# Mutating a nanobody against a Solirubrobacterales autotransporter

The target was an autotransporter from Solirubrobacterales, possibly a single domain of it, and the binder was a 119-residue nanobody (VHH).

Target sequence: MATSSATATGRDRPVKEHVDLVLVKKSGMTKFEHKGRATGTVAGTVRSRITLTHSVVLKGTVTITTAAGAVRMTVDGRARSLGLRTKFTGKATIAGGTGRYAKATGVGRFTGVVNRDTWHATIDATGTYRY

Starting nanobody: QVQLVESGGGLVQAGGSLRLSCAASGYTFSSAQHGWYRQAPGKERELVAGIGPRGGLTYYADSVKGRFTISRDNAKNTVYLQMNSLKPEDTAVYYCAAFGTELSGYLYWGQGTQVTVSS

Computed backbone of the complex, before any changes:
């Protein structure tokens, strides 16, 4: 349950997103920043900050910025392999927003594939949100 | 009970080779993901090489590509790390690791084996 859910005024809407991410910054094997583009229900540019523990446990934040405002999410996931192309799965929770999305709440699940040499990733997510 | 026991570590001159072995028991080895991690003093434990259940889609950290080879023998429930052209920077405790769906997604470690590379 998001802490801002009591302030949401819209109705639940399904969300479907596709996100392409490229690595911007990497500190060892534990901290990663990406940029990219989201298409789908909330379309815009993406920035993320990810902590990866033991190359398996992923936690972090993701922000999608649109002309009408931004959506900030927390993410929590896990790798499904240690191979070169690794599937990650997890959940994303809206943690705040600006403009059109100032009162946004929502949850979703994601599946991503990351290349462990380049750290580029593609992600597909579905869920529901209210704004 | 999941058990992973590493062996094959030791002291070796730079440029030399070592082969690490990891004997596994207590889970369905042939269905699990495996990897070798290493931890040098004062550093984080890092993934060095990874291998899928059928041996494909291997991963190697940039620092070891071309020098290290991960492999597995499902008949012997054993994972290997062949380490060639060793450098002092490879000095660390090396850990065998397993995870996968039948392990509930948890990452299990062995006790580690010390590799020391002298110049």
């Amino acid at each position: 349950m998001a802490t801002s859910s009591a302030t949401a005024t819209g109705r639940d809407r399904p969300v479907k997103e596709h996100v392409d991410l490229v690595l911007v910054k990497k500190s060892g094997m534990t901290k990663f920043e990406h940029k990219g583009r989201a298409t789908g229900t909330v379309a815009g540019t993406v920035r993320s900050r990810i902590t990866l523990t033991h190359s398996v446990v992923l936690k972090g934040t993701v922000t999608i910025t649109t002309a009408a405002g931004a959506v900030r999410m927390t993410v929590d996931g896990r790798a499904r392999s240690l191979g070169l192309r690794t599937k990650f799965t997890g959940k994303a929770t809206i943690a705040g927003g600006t403009g059109r999305y100032a009162k946004a709440t929502g949850v979703g699940r994601f599946t991503g594939v990351v290349n462990r040499d380049t750290w580029h990733a593609t992600i597909d997510a579905t869920g529901t949100y209210r704004y | 009970q999941v058990q992973l026991v590493e062996s094959g570590g030791g002291l070796v001159q730079a440029g030399g080779s070592l082969r690490l072995s990891c004997a596994a028991s207590g889970y369905t080895f042939s269905s699990a993901q495996h990897g070798w991690y290493r931890q040098a003093p004062g550093k984080e434990r890092e993934l060095v090489a990874g291998i899928g259940p059928r041996g494909g889609l291997t991963y190697y950290a940039d620092s070891v590509k071309g020098r290290f080879t991960i492999s597995r023998d499902n008949a012997k429930n054993t994972v290997y790390l062949q380490m060639n052209s060793l450098k002092p920077e490879d000095t660390a405790v090396y850990y065998c690791a397993a995870f996968g769906t039948e392990l509930s997604g948890y990452l299990y470690w062995g006790q580690g084996t010390q590799v020391t590379v002298s110049s």

Numbering is sequential along each chain and follows no antibody scheme. The target site comprised strand residues T30, V56, R78 and A79 and loop residues M29, H54, S55, R80 through L84, R116 and D117. All structures and binding effects described here came from computational prediction, and none was measured.

In the starting model, nanobody F99 lay against target V56 and the stretch from A79 to L82. Nanobody Y37, L107 and W109 gathered around target H54, while nanobody K65 formed a salt bridge with target D117. Each variant was made from, and compared with, the best design so far, called the parent sequence.

## Q to Y at position 33

Nanobody Q33, in CDR1, rested against target S81 and was mutated to tyrosine. The variant was a far poorer predicted binder and was dropped. It could not be placed reliably on the target, perhaps because the rigid ring needed more room than glutamine.

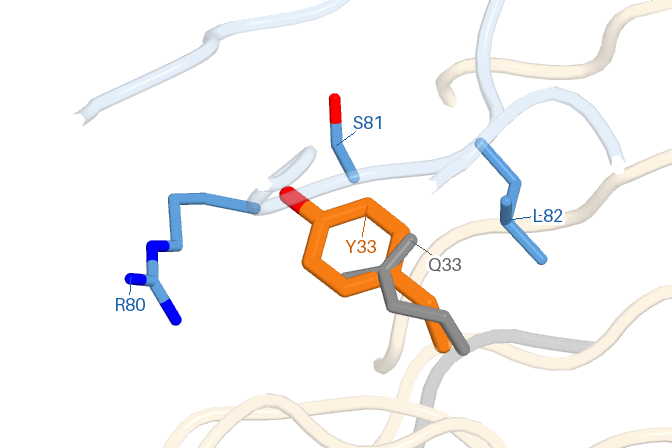
Q to Y at position 33 near target R80, S81 and L82, with the old side chain gray, the new one orange and target residues blue. Here and below, any dashes link polar atoms that lie close in one sampled model; only those that persist from model to model count as bonds in the text.

## L to A at position 107

Alanine replaced L107, a CDR3 residue in contact with target H54. The predicted loss was large, and leucine stayed. No dependable binding pose emerged. Cutting the side chain back to a methyl group probably removed useful nonpolar packing.

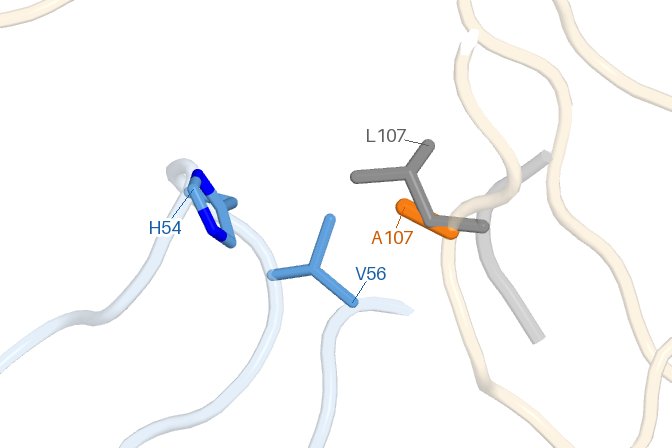
L to A at position 107, with target H54 and V56.

## T to V at position 101

T101 in CDR3, which had no consistent target contact, became valine. This was predicted to strengthen binding, and the variant became the parent sequence. V101 only grazed target R80. Exchanging a hydroxyl for a methyl preserves the branched shape and may have suited the loop's surroundings, but so slight a contact explains little.

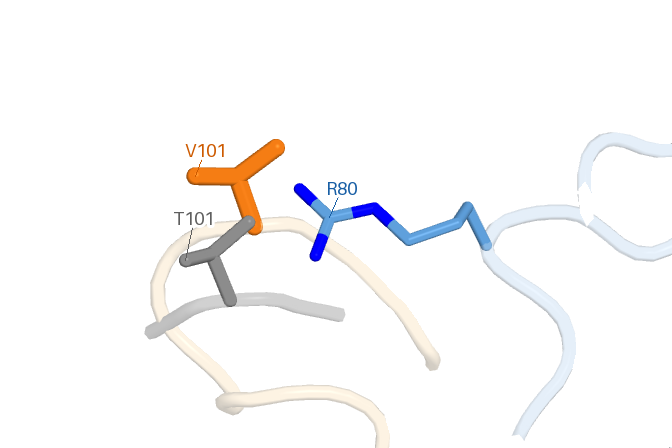
T to V at position 101, with target R80.

## G to P at position 105

In the new parent sequence, CDR3 residue G105 brushed target V56 and R78. Mutating it to proline produced a large predicted loss, so glycine remained. The complex could not be modelled with confidence. Proline restricts the backbone and lacks an amide hydrogen, and either property could have disturbed the loop.

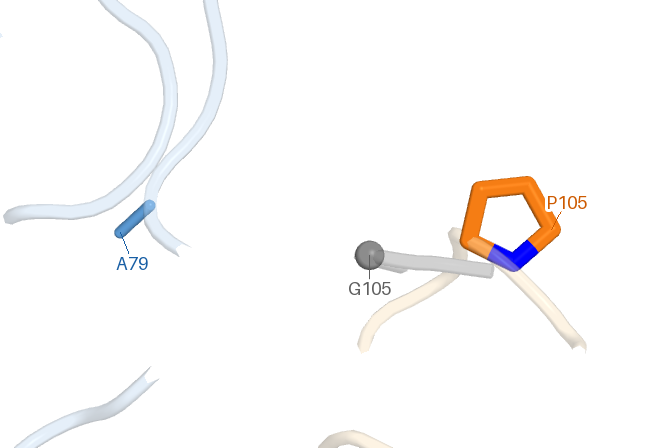
G to P at position 105, overlaid on the parent pose, with target A79.

## G to Q at position 105

The same glycine, lightly touching target V56 and R78, was changed to glutamine. This variant underperformed in silico and was set aside. Q105 made a backbone hydrogen bond to target R78 and leaned against R80, yet these contacts did not bring a net benefit. Together with the proline result, this suggests that the loop relied on glycine's backbone freedom.

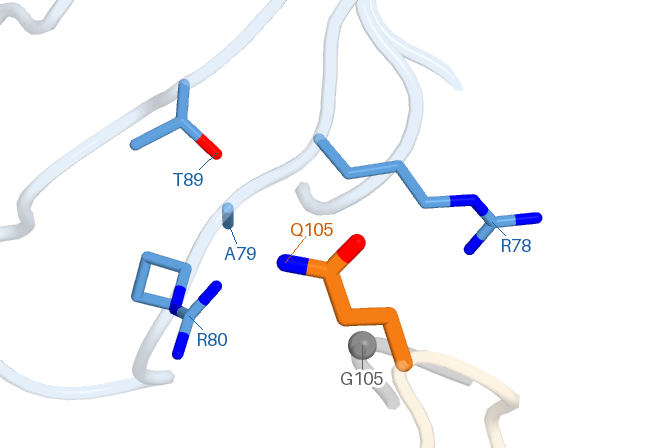
G to Q at position 105, with target R78, A79, R80 and T89.

## G to V at position 50

Valine was introduced at G50, a CDR2 residue just within reach of target L82. The mutation was predicted to weaken binding and was not kept. V50 made fuller contact with L82, but nanobody L47 lost its contacts with target S55 and L82. The added bulk apparently displaced existing packing.

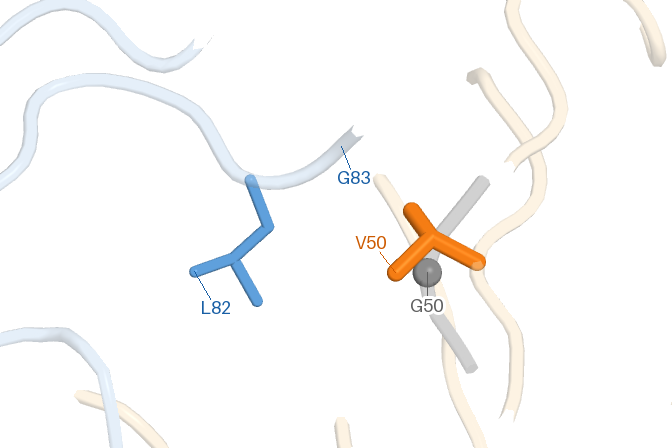
G to V at position 50, with target L82 and G83.

## G to I at position 50

G50, with its marginal contact to target L82, was next mutated to isoleucine. The result was a much poorer predicted binder, leaving the parent sequence unchanged. No reliable pose was found. Isoleucine is larger than valine, so the greater loss was consistent with a shortage of space.

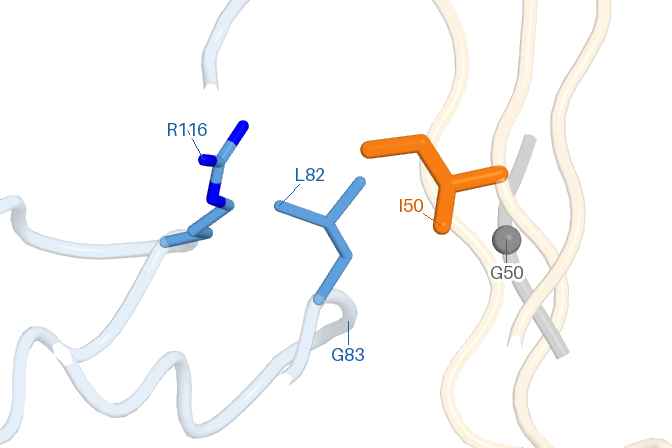
G to I at position 50, with target L82, G83 and R116.

## T to I at position 58

T58 in CDR2 skimmed target L84 and was exchanged for isoleucine. Predicted binding was essentially unchanged, and threonine was retained. I58 touched L84 just as lightly, suggesting that the extra nonpolar surface found little to cover.

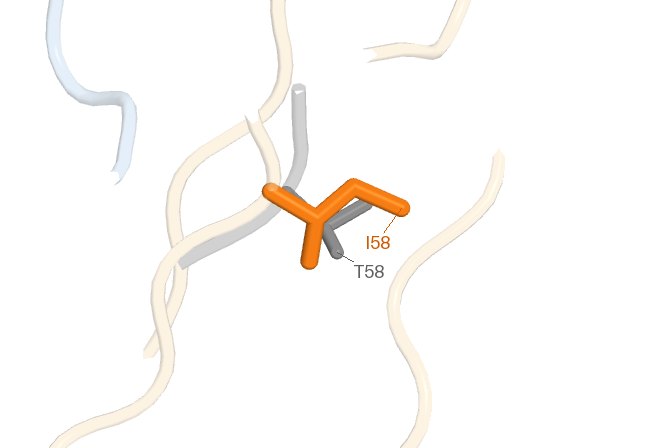
T to I at position 58, with no target residue close enough to draw.

## L to R at position 107

Arginine replaced CDR3 residue L107, which by now sat against target V56. The variant underperformed badly in silico and was discarded. Its placement on the target was uncertain. A long, charged side chain was probably a poor match for the nonpolar surface that leucine had covered.

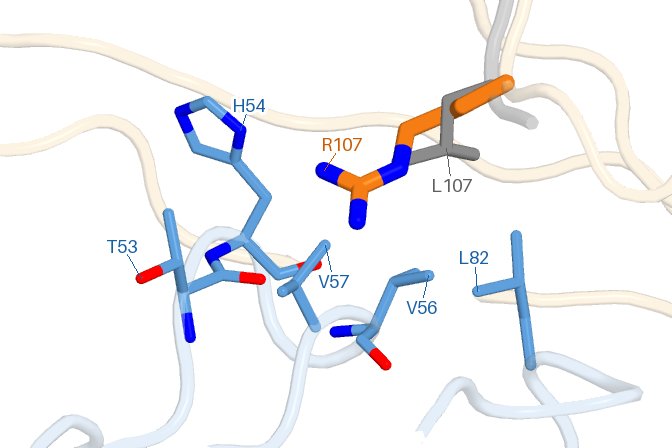
L to R at position 107, overlaid on the parent pose, with target T53, H54, V56, V57 and L82.

## Y to R at position 59

Y59 in CDR2 lay across target G83, L84 and R116 before its mutation to arginine. Binding was predicted to weaken sharply, so tyrosine stayed. The variant gave no trustworthy pose. It lacked the broad aromatic face and may also have brought a positive charge too near target R116.

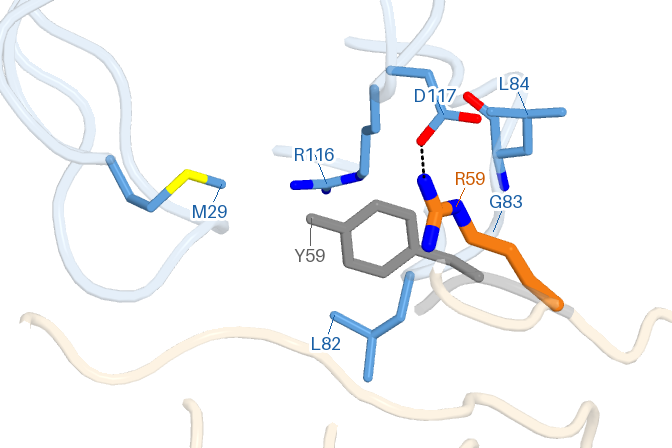
Y to R at position 59, with target residues including G83, L84 and R116.

## F to M at position 99

F99, the CDR3 residue contacting target V56, A79, R80, S81 and L82, was changed to methionine. The variant outperformed the parent sequence in silico, and M99 was carried forward with V101. Methionine kept those contacts except for A79. Its flexible, nonpolar chain may have followed this uneven surface more comfortably than a rigid ring.

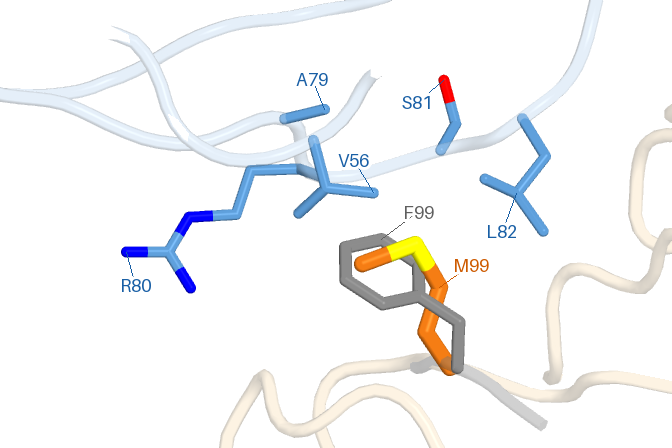
F to M at position 99, with target V56 and A79 through L82.

## G to L at position 100

Leucine replaced the neighbouring G100, which made no persistent contact with the target. This gave a predicted gain and joined the parent sequence. L100 did not engage the target either, but nanobody S104 gained a backbone hydrogen bond to target R80, and nanobody L107 gained contacts with target V56 and L82. Nanobody L47 lost its contact with L82. The benefit was probably indirect, arising from a change in how CDR3 sat.

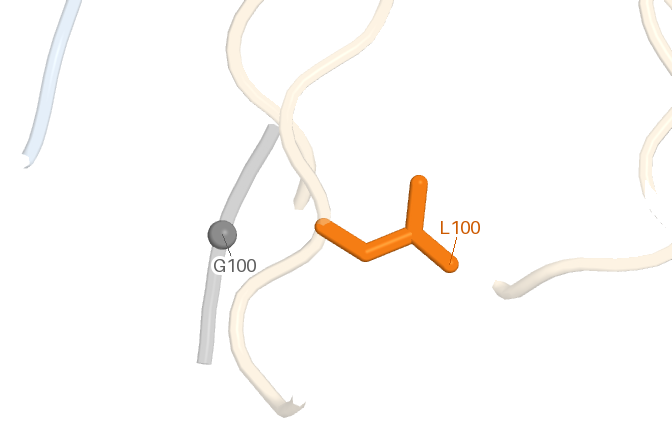
G to L at position 100, with no target residue near enough to show.

## G to W at position 35

G35 in CDR1, in faint contact with target L82, was mutated to tryptophan. A large predicted loss followed, and glycine was kept. No convincing complex was obtained, plausibly because the bulky indole crowded the space around L82.

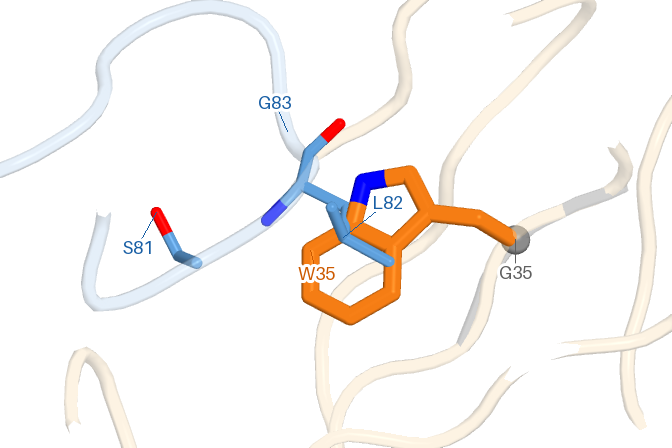
G to W at position 35, overlaid on the parent pose, with target S81, L82 and G83.

## R to S at position 54

Nanobody R54, in CDR2, had no stable target contact and was changed to serine. The variant was a better predicted binder and became the parent sequence. S54 also lacked a stable contact, while nanobody M99 and L107 both lost their packing against target L82. The contacts did not explain the gain, although removing a positive charge may have helped against an arginine-rich site.

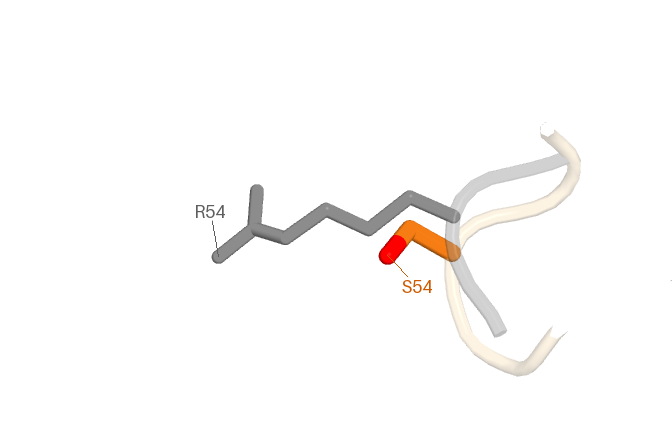
R to S at position 54, with no target residue within drawing range.

## L to V at position 107

L107 in CDR3, resting on target V56, was shortened to valine. This was predicted to weaken binding greatly and was not adopted. V107 still met V56, and nanobody M99 regained target L82, but nanobody Y106 lost its contact with target R78. The shorter side chain may have forced the loop to shift to reach the same surface.

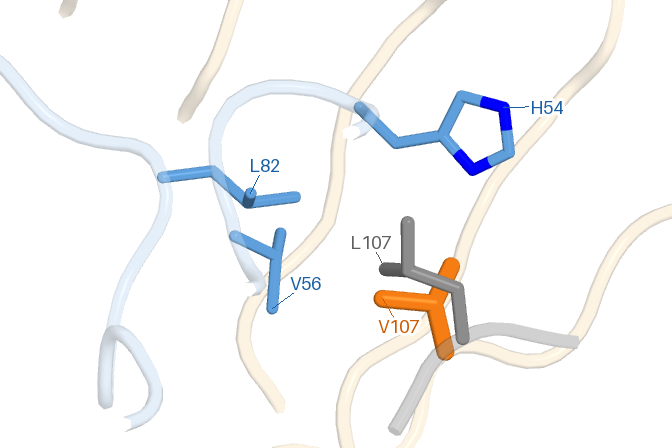
L to V at position 107, with target H54, V56 and L82.

## G to D at position 50

Aspartate was placed at G50 in CDR2, which still only grazed target L82. The variant fell far below the parent sequence in silico and was dropped. It had no reliable pose. Aspartate probably combined the crowding inferred for valine and isoleucine with the cost of burying a charge beside a leucine.

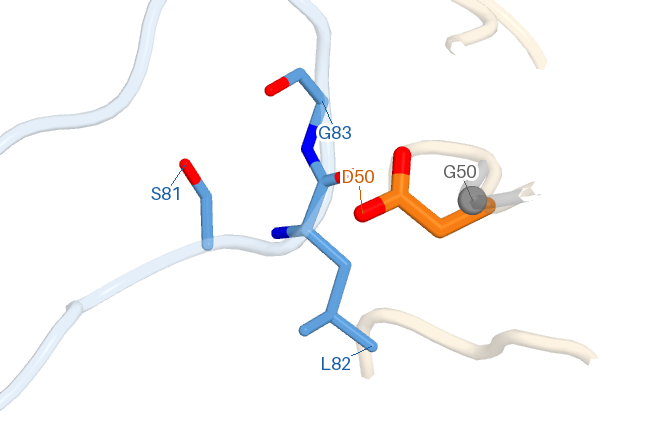
G to D at position 50, overlaid on the parent pose, with target S81, L82 and G83.

## L to P at position 107

L107, still against target V56, was mutated to proline. The outcome was a predicted loss, and leucine was retained. P107 kept the V56 contact, nanobody M99 traded target A79 for S81 and L82, and nanobody Y106 gained a hydrogen bond to target H54. However, hydrogen bonds were lost from nanobody Q33 to the target L82 backbone and from the nanobody G105 backbone to target R78. Proline's ring likely rearranged the interface at a net cost.

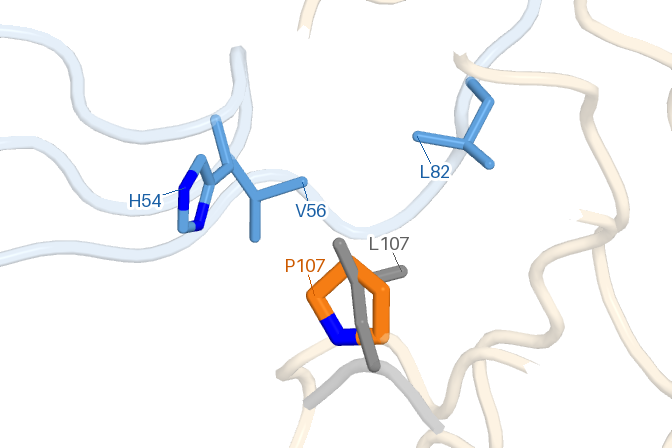
L to P at position 107, with target H54, V56 and L82.

## The final design

The best design combined four mutations: F to M at position 99, G to L at position 100, T to V at position 101 and R to S at position 54. It was a far better predicted binder than the starting nanobody, and its interface was modelled with confidence.

Final nanobody: QVQLVESGGGLVQAGGSLRLSCAASGYTFSSAQHGWYRQAPGKERELVAGIGPSGGLTYYADSVKGRFTISRDNAKNTVYLQMNSLKPEDTAVYYCAAMLVELSGYLYWGQGTQVTVSS

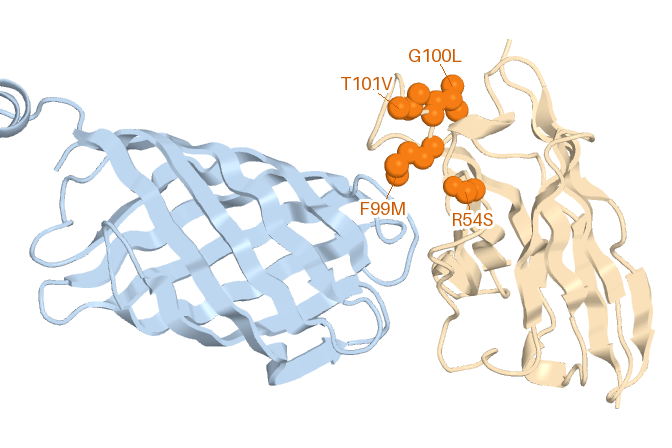
The whole final complex, with the target pale blue, the nanobody pale orange and side chains that differ from the start as orange spheres.

## What this target wants from a binder

The predictions favored nonpolar side chains of suitable shape around target V56: a flexible methionine at nanobody position 99, also reaching target A79 and R80, and leucine at 107, which outperformed alanine, arginine, valine and proline. They also favored keeping nanobody Y59 against target G83, L84 and R116, Q33 beside target S81 and the L82 backbone, and G105 next to target R78.

In the final model, nanobody Y37 and W109 held target H54, Y106 met target R78, and K65 paired with target D117, close to the like charge of nanobody D62. None of these nanobody positions was varied.

The predictions disfavored replacing the nanobody glycines at 35, 50 and 105, putting tyrosine at 33, or placing arginine at 59 or 107. Apart from M99, the predicted gains came from residues with little or no target contact: nonpolar side chains at 100 and 101 and a small, neutral one at 54.